# Designing a minibinder against a Nocardioides HMA domain

The target is an HMA domain-containing protein from Nocardioides, and the sequence used may be just one domain of it.

Target sequence: MDEMELTVSGMSCRRCVREVTARLRDVTGVERVVADPVHSTVHLVGSMTHADVLAAFEGTTYRPVVRRA

The site includes a helix carrying Arg14, Val17, Arg18, Thr21 and Arg25, a strand running from Arg32 to Asp36, and loop residues Ser12, Cys13, Pro37, Val38 and His39. The binder is a helical protein of 90 residues.

Starting design: SAAALAEELQEILDEAEDALDSGASVDKFEPYFETFSEIAKAAGQSSFIDRIRDAFEKAKNAGDPEEEKKYLDEFLDFIFKLLVFLRAQQ

Folding the sequences together gives this model.
């Protein structure tokens, strides 16, 4: 089981958080999504790939960057 | 701690969001109201409890499903504000 942290700009409102989390839940292998709109971060747990995670934001105004702790 | 409360609140808010999107009636939100109120008390934010209660009561007294959903949406907006407050304490 892997963990991944993203910085996601543009995710400051309730509905934005809802949209981001819904998209990420649909990514193959994602088991848990925790969004923090104050710090603009999303923590993911699962077997998902970086490519599939980034692809979930295609066509949106959100700008994800994969972070390493 | 504020971090633990925020994570608990986030998980429960996600459940309530799913219920709202699926068209659940206000009766399904009573456990959410109780849990959100306890989290607000634990955070020392009793003023959120009053706002949460007002929105929930309006939803319970709504005259039609559209009005009910409007007030349940307002209820969740206050929960989101509590979450923002808890995250900002970190």
């Amino acid at each position: 089981m892997d963990e991944m942290e993203l910085t996601v700009s543009g995710m400051s409102c309730r509905r934005c958080v809802r949209e981001v989390t819904a998209r990420l839940r649909d990514v193959t292998g994602v088991e848990r999504v925790v969004a923090d709109p104050v710090h603009s971060t999303v923590h993911l747990v699962g077997s998902m790939t970086h490519a599939d995670v980034l692809a979930a934001f295609e066509g949106t105004t959100y700008r994800p960057v994969v972070r390493r702790a | 701690s504020a971090a633990a409360l925020a994570e608990e609140l986030q998980e429960i808010l996600d459940e309530a969001e799913d219920a709202l999107d699926s068209g659940a009636s206000v009766d399904k939100f009573e456990p959410y109201f109780e849990t959100f109120s306890e989290i607000a008390k634990a955070a020392g934010q009793s003023s959120f409890i009053d706002r949460i209660r007002d929105a929930f009561e309006k939803a319970k007294n709504a005259g039609d499903p559209e009005e009910e959903k409007k007030y349940l949406d307002e209820f969740l907006d206050f929960i989101f504000k509590l979450l923002v407050f808890l995250r900002a304490q970190q």

At the outset, acidic side chains on the binder's first and fourth helices pair with target arginines, while binder Phe80, Val84 and Arg87 lie along the target's loops. Every structure and outcome here comes from a prediction model, and no binding has been measured. Each trial makes one or more swaps in the running best and is compared with it.

## R87N

What happens when binder Arg87, on the fourth helix, becomes asparagine?

The modelled interface improves, and R87N is carried forward. Asn87 rests against target Asp36 and Val38, as arginine did. Elsewhere, binder Glu7 meets target Val34 and binder Asp14 hydrogen-bonds to target Thr21. Shedding a positive charge may help against an arginine-rich target.

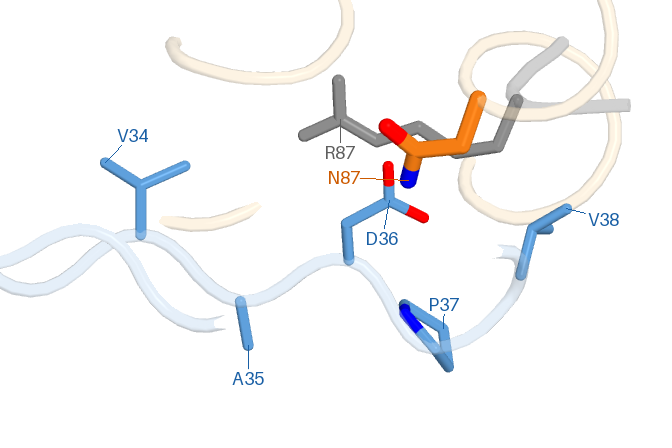
R87N is shown near target Val34 to Val38, with the old side chain gray, the new one orange and target residues blue. These views use one predicted model apiece and draw its polar contacts as dashes; the text counts only contacts that most of the models share.

## E11Q, D18Q and D77N

How does the binder fare with amides in place of three acids?

It underperforms in silico, so the swaps are dropped. Binder Gln11 trades a salt bridge with target Arg32 for a hydrogen bond to the Val33 backbone. Gln18 loses the bridge to target Arg18 and only grazes Arg25, while Asn77 holds target Arg14 by a neutral hydrogen bond. Lost charge pairing is a plausible cause, though no single swap can be blamed.

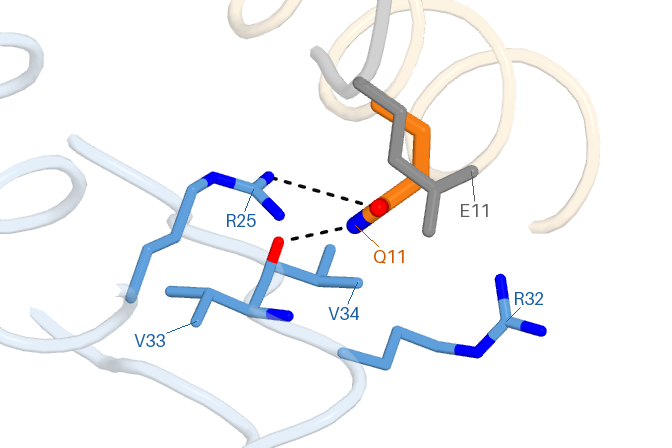
E11Q is shown with target Arg25, Arg32, Val33 and Val34.

## D14L

What does leucine do in place of Asp14 on the binder's first helix?

Predicted affinity rises, and D14L joins the running best. Aspartate made a salt bridge with target Arg25 and a hydrogen bond to Thr21, whereas leucine packs against Arg18 and Thr21. Binder Gln10 also gains a hydrogen bond to the target's Ala35 backbone, although binder Glu11 loses its bridge to Arg32. Arginine's stem and threonine's methyl group offer nonpolar surface, and covering it seems worth more here than the polar bonds.

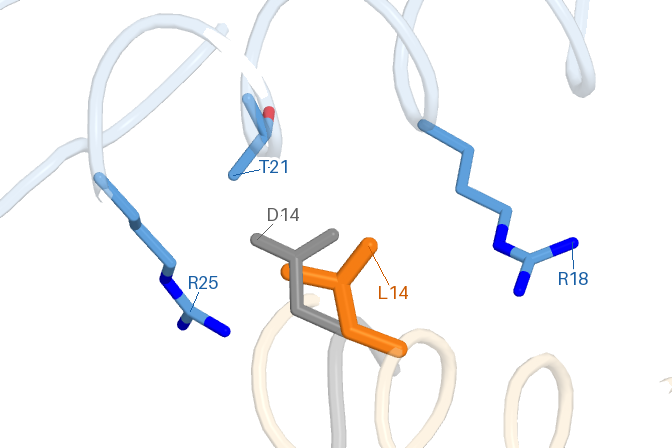
D14L is shown with target Arg18, Thr21 and Arg25.

## Q10E, E17V and F80Y

What follows from changing binder Gln10, Glu17 and Phe80 together?

Predicted binding is far weaker, and none of the swaps is kept. In the running best, Gln10 bonds to the target's Ala35 backbone, Glu17 pairs with Arg14, and Phe80 sits against Cys13, Arg14, Val17 and Pro37. The variant has no reliable placement on the target. It gives up a side-chain hydrogen-bond donor, removes a salt-bridging acid and adds a hydroxyl to a packed ring, any of which could matter.

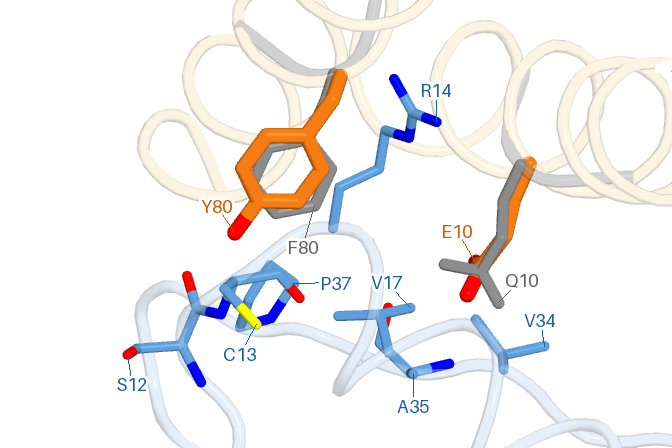
F80Y and Q10E are overlaid on the earlier design's pose, with target Ser12, Cys13, Arg14, Val17, Val34, Ala35 and Pro37.

## Q10T, L14F, L76W and D77K

How do a threonine, two aromatic rings and a lysine affect the interface?

The modelled interface deteriorates sharply, leaving the running best unchanged. Beforehand, binder Gln10 reaches target Ala35, Leu14 covers Arg18 and Thr21, and both Leu76 and Asp77 touch Arg14. Afterwards, the model cannot settle on a bound position. Lysine could repel target Arg14 and the rings could crowd the target's helix, but these effects cannot be separated.

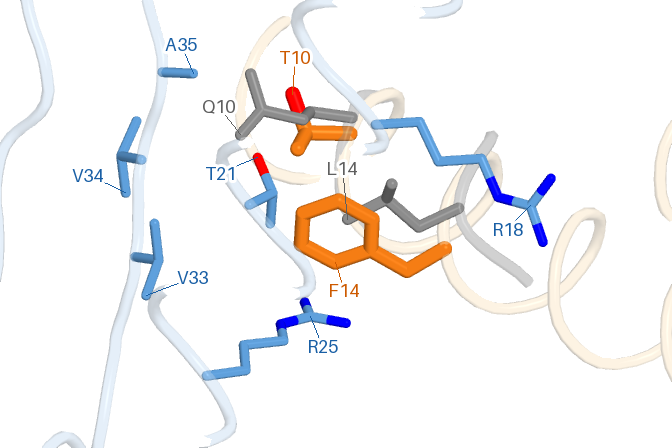
L14F and Q10T are overlaid on the earlier design's pose, with target Arg18, Thr21, Arg25 and Val33 to Ala35.

## E17W

What if binder Glu17 alone becomes tryptophan?

The variant is predicted to bind much worse and is set aside. Glutamate lies against target Arg14 and Arg18 and forms a salt bridge with Arg14. With tryptophan, no dependable complex emerges. Although an indole can stack on arginine, this spot appears to need the negative charge, a slimmer side chain, or both.

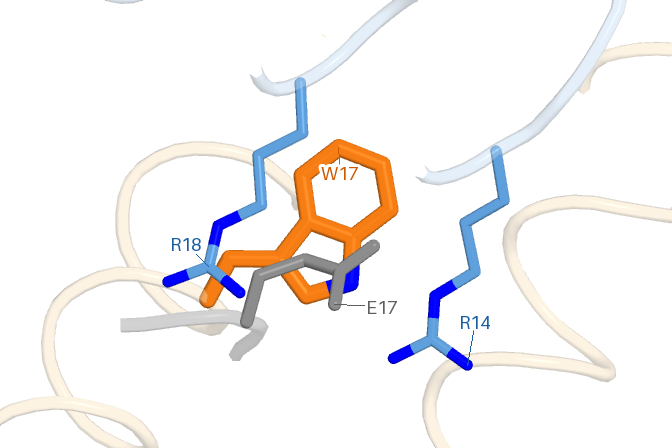
E17W is shown with target Arg14 and Arg18.

## A19L, I52L, L76I and L83M

What comes of four swaps among nonpolar residues?

The variant outperforms the running best in silico, and all four are carried forward. Binder positions 19 and 52 have no lasting target contact before or after, and Ile76 packs against target Arg14 as leucine did. Met83 reaches target Pro37, which Leu83 did not steadily touch. Binder Gln10 adds a hydrogen bond to the target's Val33 backbone, and Glu11 pairs with Arg25, while binder Phe80 loses touch with Val17. Added cover for the proline may contribute, but the credit belongs to the group.

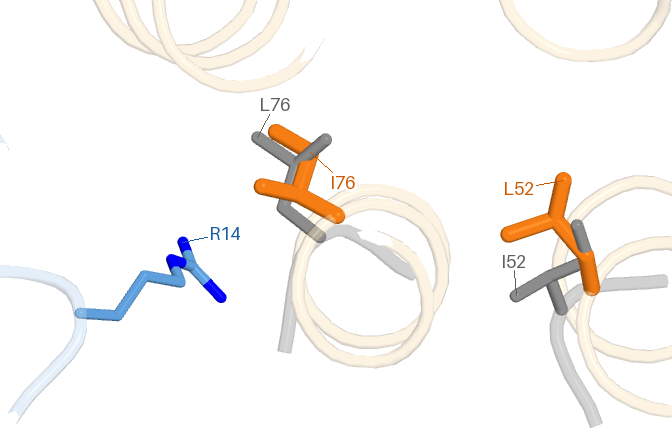
L76I and I52L are shown with target Arg14.

## D73A

What is the effect of trimming Asp73, on the binder's fourth helix, to alanine?

Predicted affinity falls, so aspartate stays. Asp73 holds target Arg14 through a salt bridge and a backbone hydrogen bond, whereas alanine scarcely reaches it. A new bridge from binder Glu17 to target Arg18 apparently fails to make up the loss.

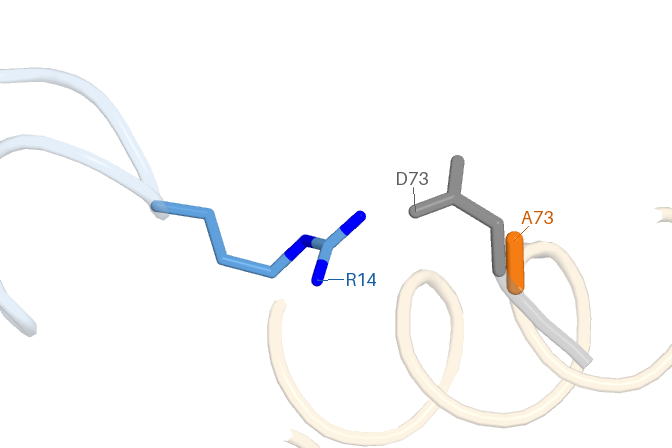
D73A is shown with target Arg14.

## E11I

How does isoleucine compare with glutamate at binder position 11?

It underperforms in silico and is not adopted. Glu11 pairs with target Arg25, but Ile11 finds no steady partner. Binder Asp18 takes over the pairing, yet binder Gln10 loses its bond to target Val33, and Leu13 and Leu14 lose their packing on Arg14 and Arg18, respectively. The long acid may help keep the first helix seated.

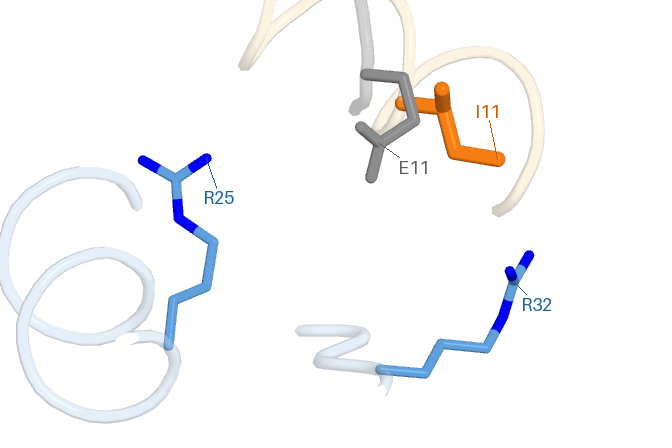
E11I is shown with target Arg25 and Arg32.

## A24K, D64S and D73N

What happens when two binder loop swaps accompany asparagine at position 73?

Predicted binding is weaker, and the swaps are discarded. Positions 24 and 64 make no stable target contact in either form. Asn73 keeps the backbone hydrogen bond with target Arg14, but a neutral hydrogen bond replaces the salt bridge. Together with D73A, this suggests the charge matters, although the loop swaps also make the binder less negative and may share the blame.

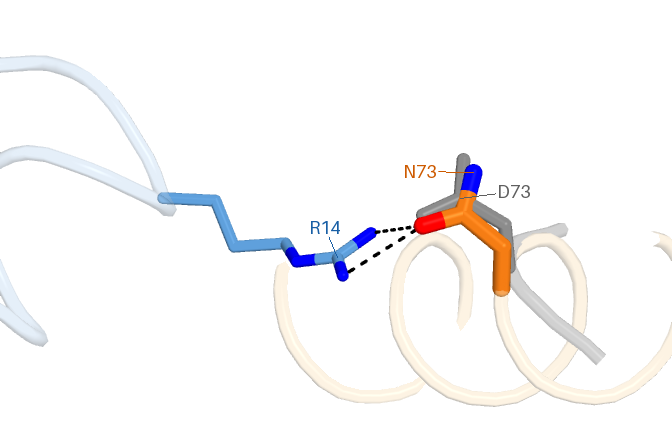
D73N is shown with target Arg14.

## L13Q, E17G and N87P

How does the binder respond to glutamine, glycine and proline at these helical positions?

Predicted affinity falls steeply, and the running best stands. Binder Leu13 and Glu17 had been in contact with target Arg14, and Asn87 with Asp36 and Val38. The model now finds no convincing way to dock the binder. Glycine and proline both tend to destabilize helices, and the acid at 17 is gone again, so several causes are possible.

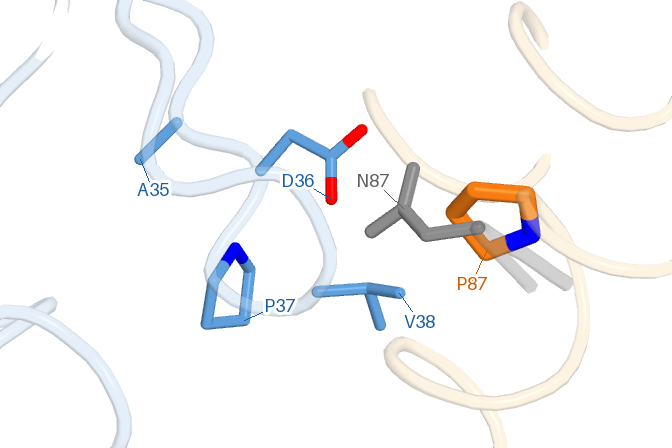
N87P is overlaid on the earlier design's pose, with target Ala35 to Val38.

## Q10Y

What does tyrosine do in place of Gln10 on the binder's first helix?

Predicted binding is about the same, so Gln10 remains. Glutamine hydrogen-bonds to the backbone of target Val33 and Ala35 and packs against Val34. Tyrosine keeps those interactions, spreads onto Val17 and Thr21, and hydrogen-bonds to Thr21. The contacts do not explain why this broader footprint brings no gain.

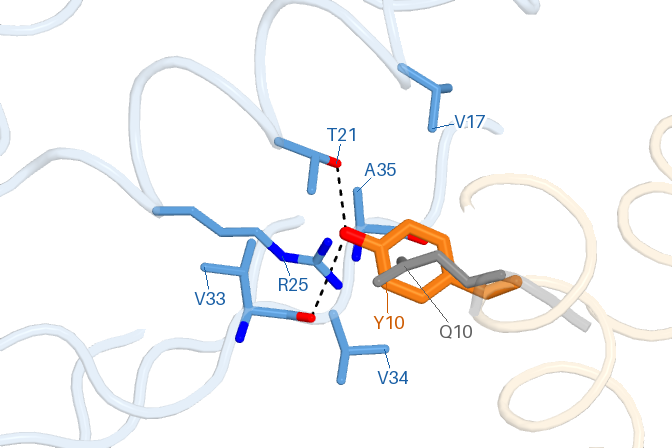
Q10Y is shown with target Val17, Thr21, Arg25 and Val33 to Ala35.

## L13Y

And what does tyrosine do at binder position 13?

The modelled interface deteriorates greatly, and the swap is dropped. Tyr13 packs against target Arg14 as leucine did and adds a hydrogen bond to its backbone. However, binder Glu17 no longer packs against Arg14, and binder Val84 leaves target Val38. The rigid ring may disturb its neighbours' fit, though these changes only partly account for so large a drop.

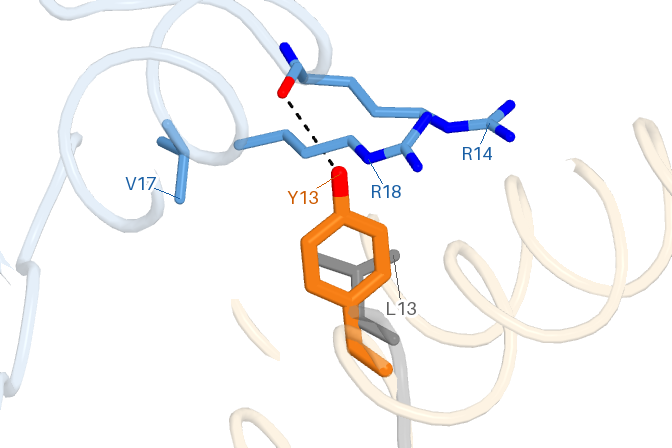
L13Y is shown with target Arg14, Val17 and Arg18.

## L14Y

How does the interface respond when binder Leu14 becomes tyrosine?

The variant is predicted to bind worse, so leucine stays. Tyr14 keeps target Thr21 but leaves Arg18 for Ala22 and Arg25. Binder Gln10 loses its bond to target Val33, and binder Leu13 comes away from Arg14. The larger side chain seems to sit too far along the target's helix.

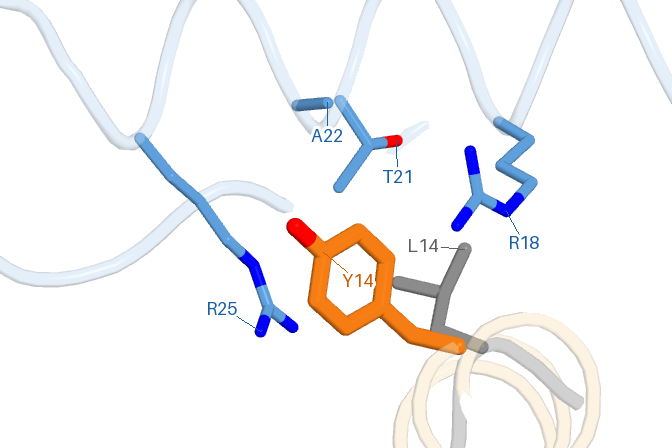
L14Y is shown with target Arg18, Thr21, Ala22 and Arg25.

## L14V

What about the smaller valine at the same position?

Predicted affinity falls, and L14V is not kept. Val14 touches target Arg25 instead of Arg18 and Thr21. The binder's Gln10 and Leu13 lose the same contacts as with L14Y, and Glu11 loses its bridge to Arg25. Being hydrophobic is apparently not enough: of aspartate, tyrosine, valine and leucine, only leucine spans target Arg18 and Thr21.

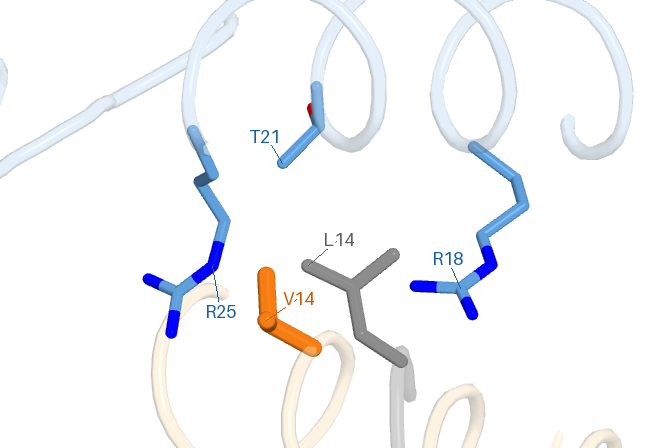
L14V is shown with target Arg18, Thr21 and Arg25.

## F80Q

What happens when glutamine replaces Phe80 on the binder's fourth helix?

Predicted binding is much weaker, and phenylalanine is retained. Its ring lies against target Cys13, Arg14 and Pro37, whereas the glutamine variant has no trustworthy bound arrangement. The ring probably acts as a nonpolar anchor between the two target loops, a role a flexible amide fills poorly.

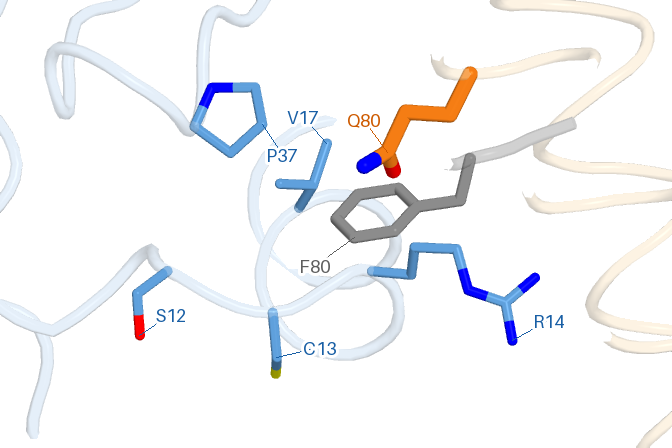
F80Q is shown with target Ser12, Cys13, Arg14, Val17 and Pro37.

## L13M, I76V and N87W

What results from combining methionine at 13, valine at 76 and tryptophan at 87?

The variant is predicted to bind better and becomes the running best. Binder Met13 keeps leucine's contact with target Arg14 and extends to Val17, while Val76 stays against Arg14. Trp87 covers target Asp36 and Val38, as asparagine did, and also reaches Val34. Wider cover of the target's valines is a reasonable explanation, though no swap is tested alone.

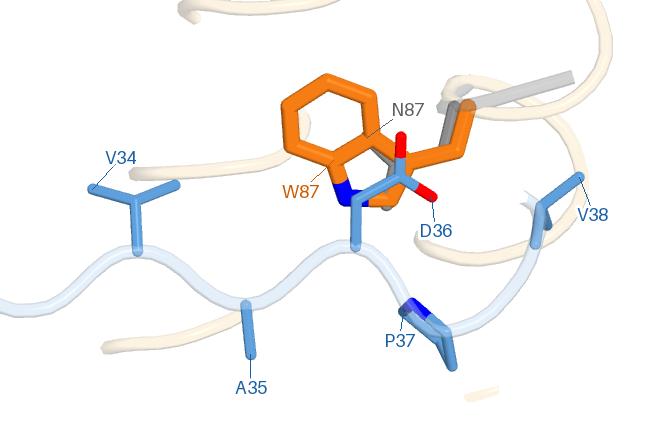
N87W is shown with target Val34 to Val38.

## The resulting design

The design from that trial is the best overall. It far outperforms the start in silico, and the model is confident of its interface. Relative to the start, it carries L13M, D14L, A19L, I52L, L76V, L83M and R87W.

Final design: SAAALAEELQEIMLEAEDLLDSGASVDKFEPYFETFSEIAKAAGQSSFIDRLRDAFEKAKNAGDPEEEKKYLDEFVDFIFKLMVFLWAQQ

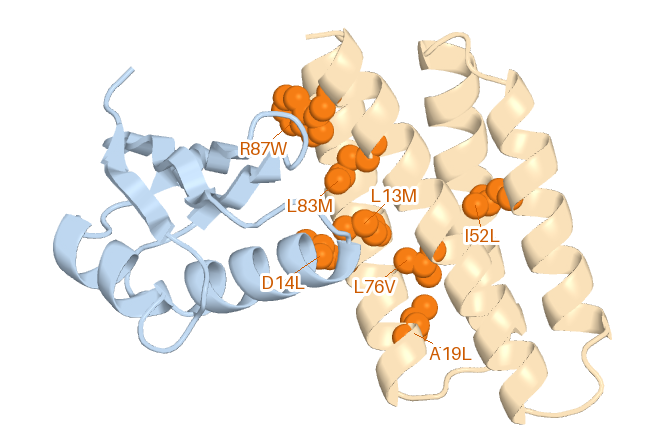
The whole final complex is shown with the target pale blue, the binder pale orange and the side chains that differ from the start as orange spheres.

## What this target wants from a binder

The predictions favor acids around the target's arginines. Binder Glu17, Asp73 and Asp77 converge on target Arg14, Asp18 and Asp21 pair with Arg18, Glu11 with Arg25, and Glu7 with Arg32. Single swaps support keeping the acids at 11, 17 and 73, while the others are less directly tested.

They also favor nonpolar side chains of the right shape: binder Leu14 across target Arg18 and Thr21, and Phe80 against Cys13, Arg14 and Pro37. Binder Met13, Val76, Met83 and Trp87 join Val84 in extending this packing, although those four arrive in groups. At binder position 10, glutamine and tyrosine serve about equally, both bonding to the backbone of the target's strand.

The predictions argue against neutralizing the acids at 11, 17 and 73, placing bulky rings at 13, 14 or 17, shortening Leu14 to valine, or replacing Phe80 with a polar amide. Extra contacts alone do not ensure stronger predicted binding, and a side chain seems most useful when it leaves its neighbours' contacts intact.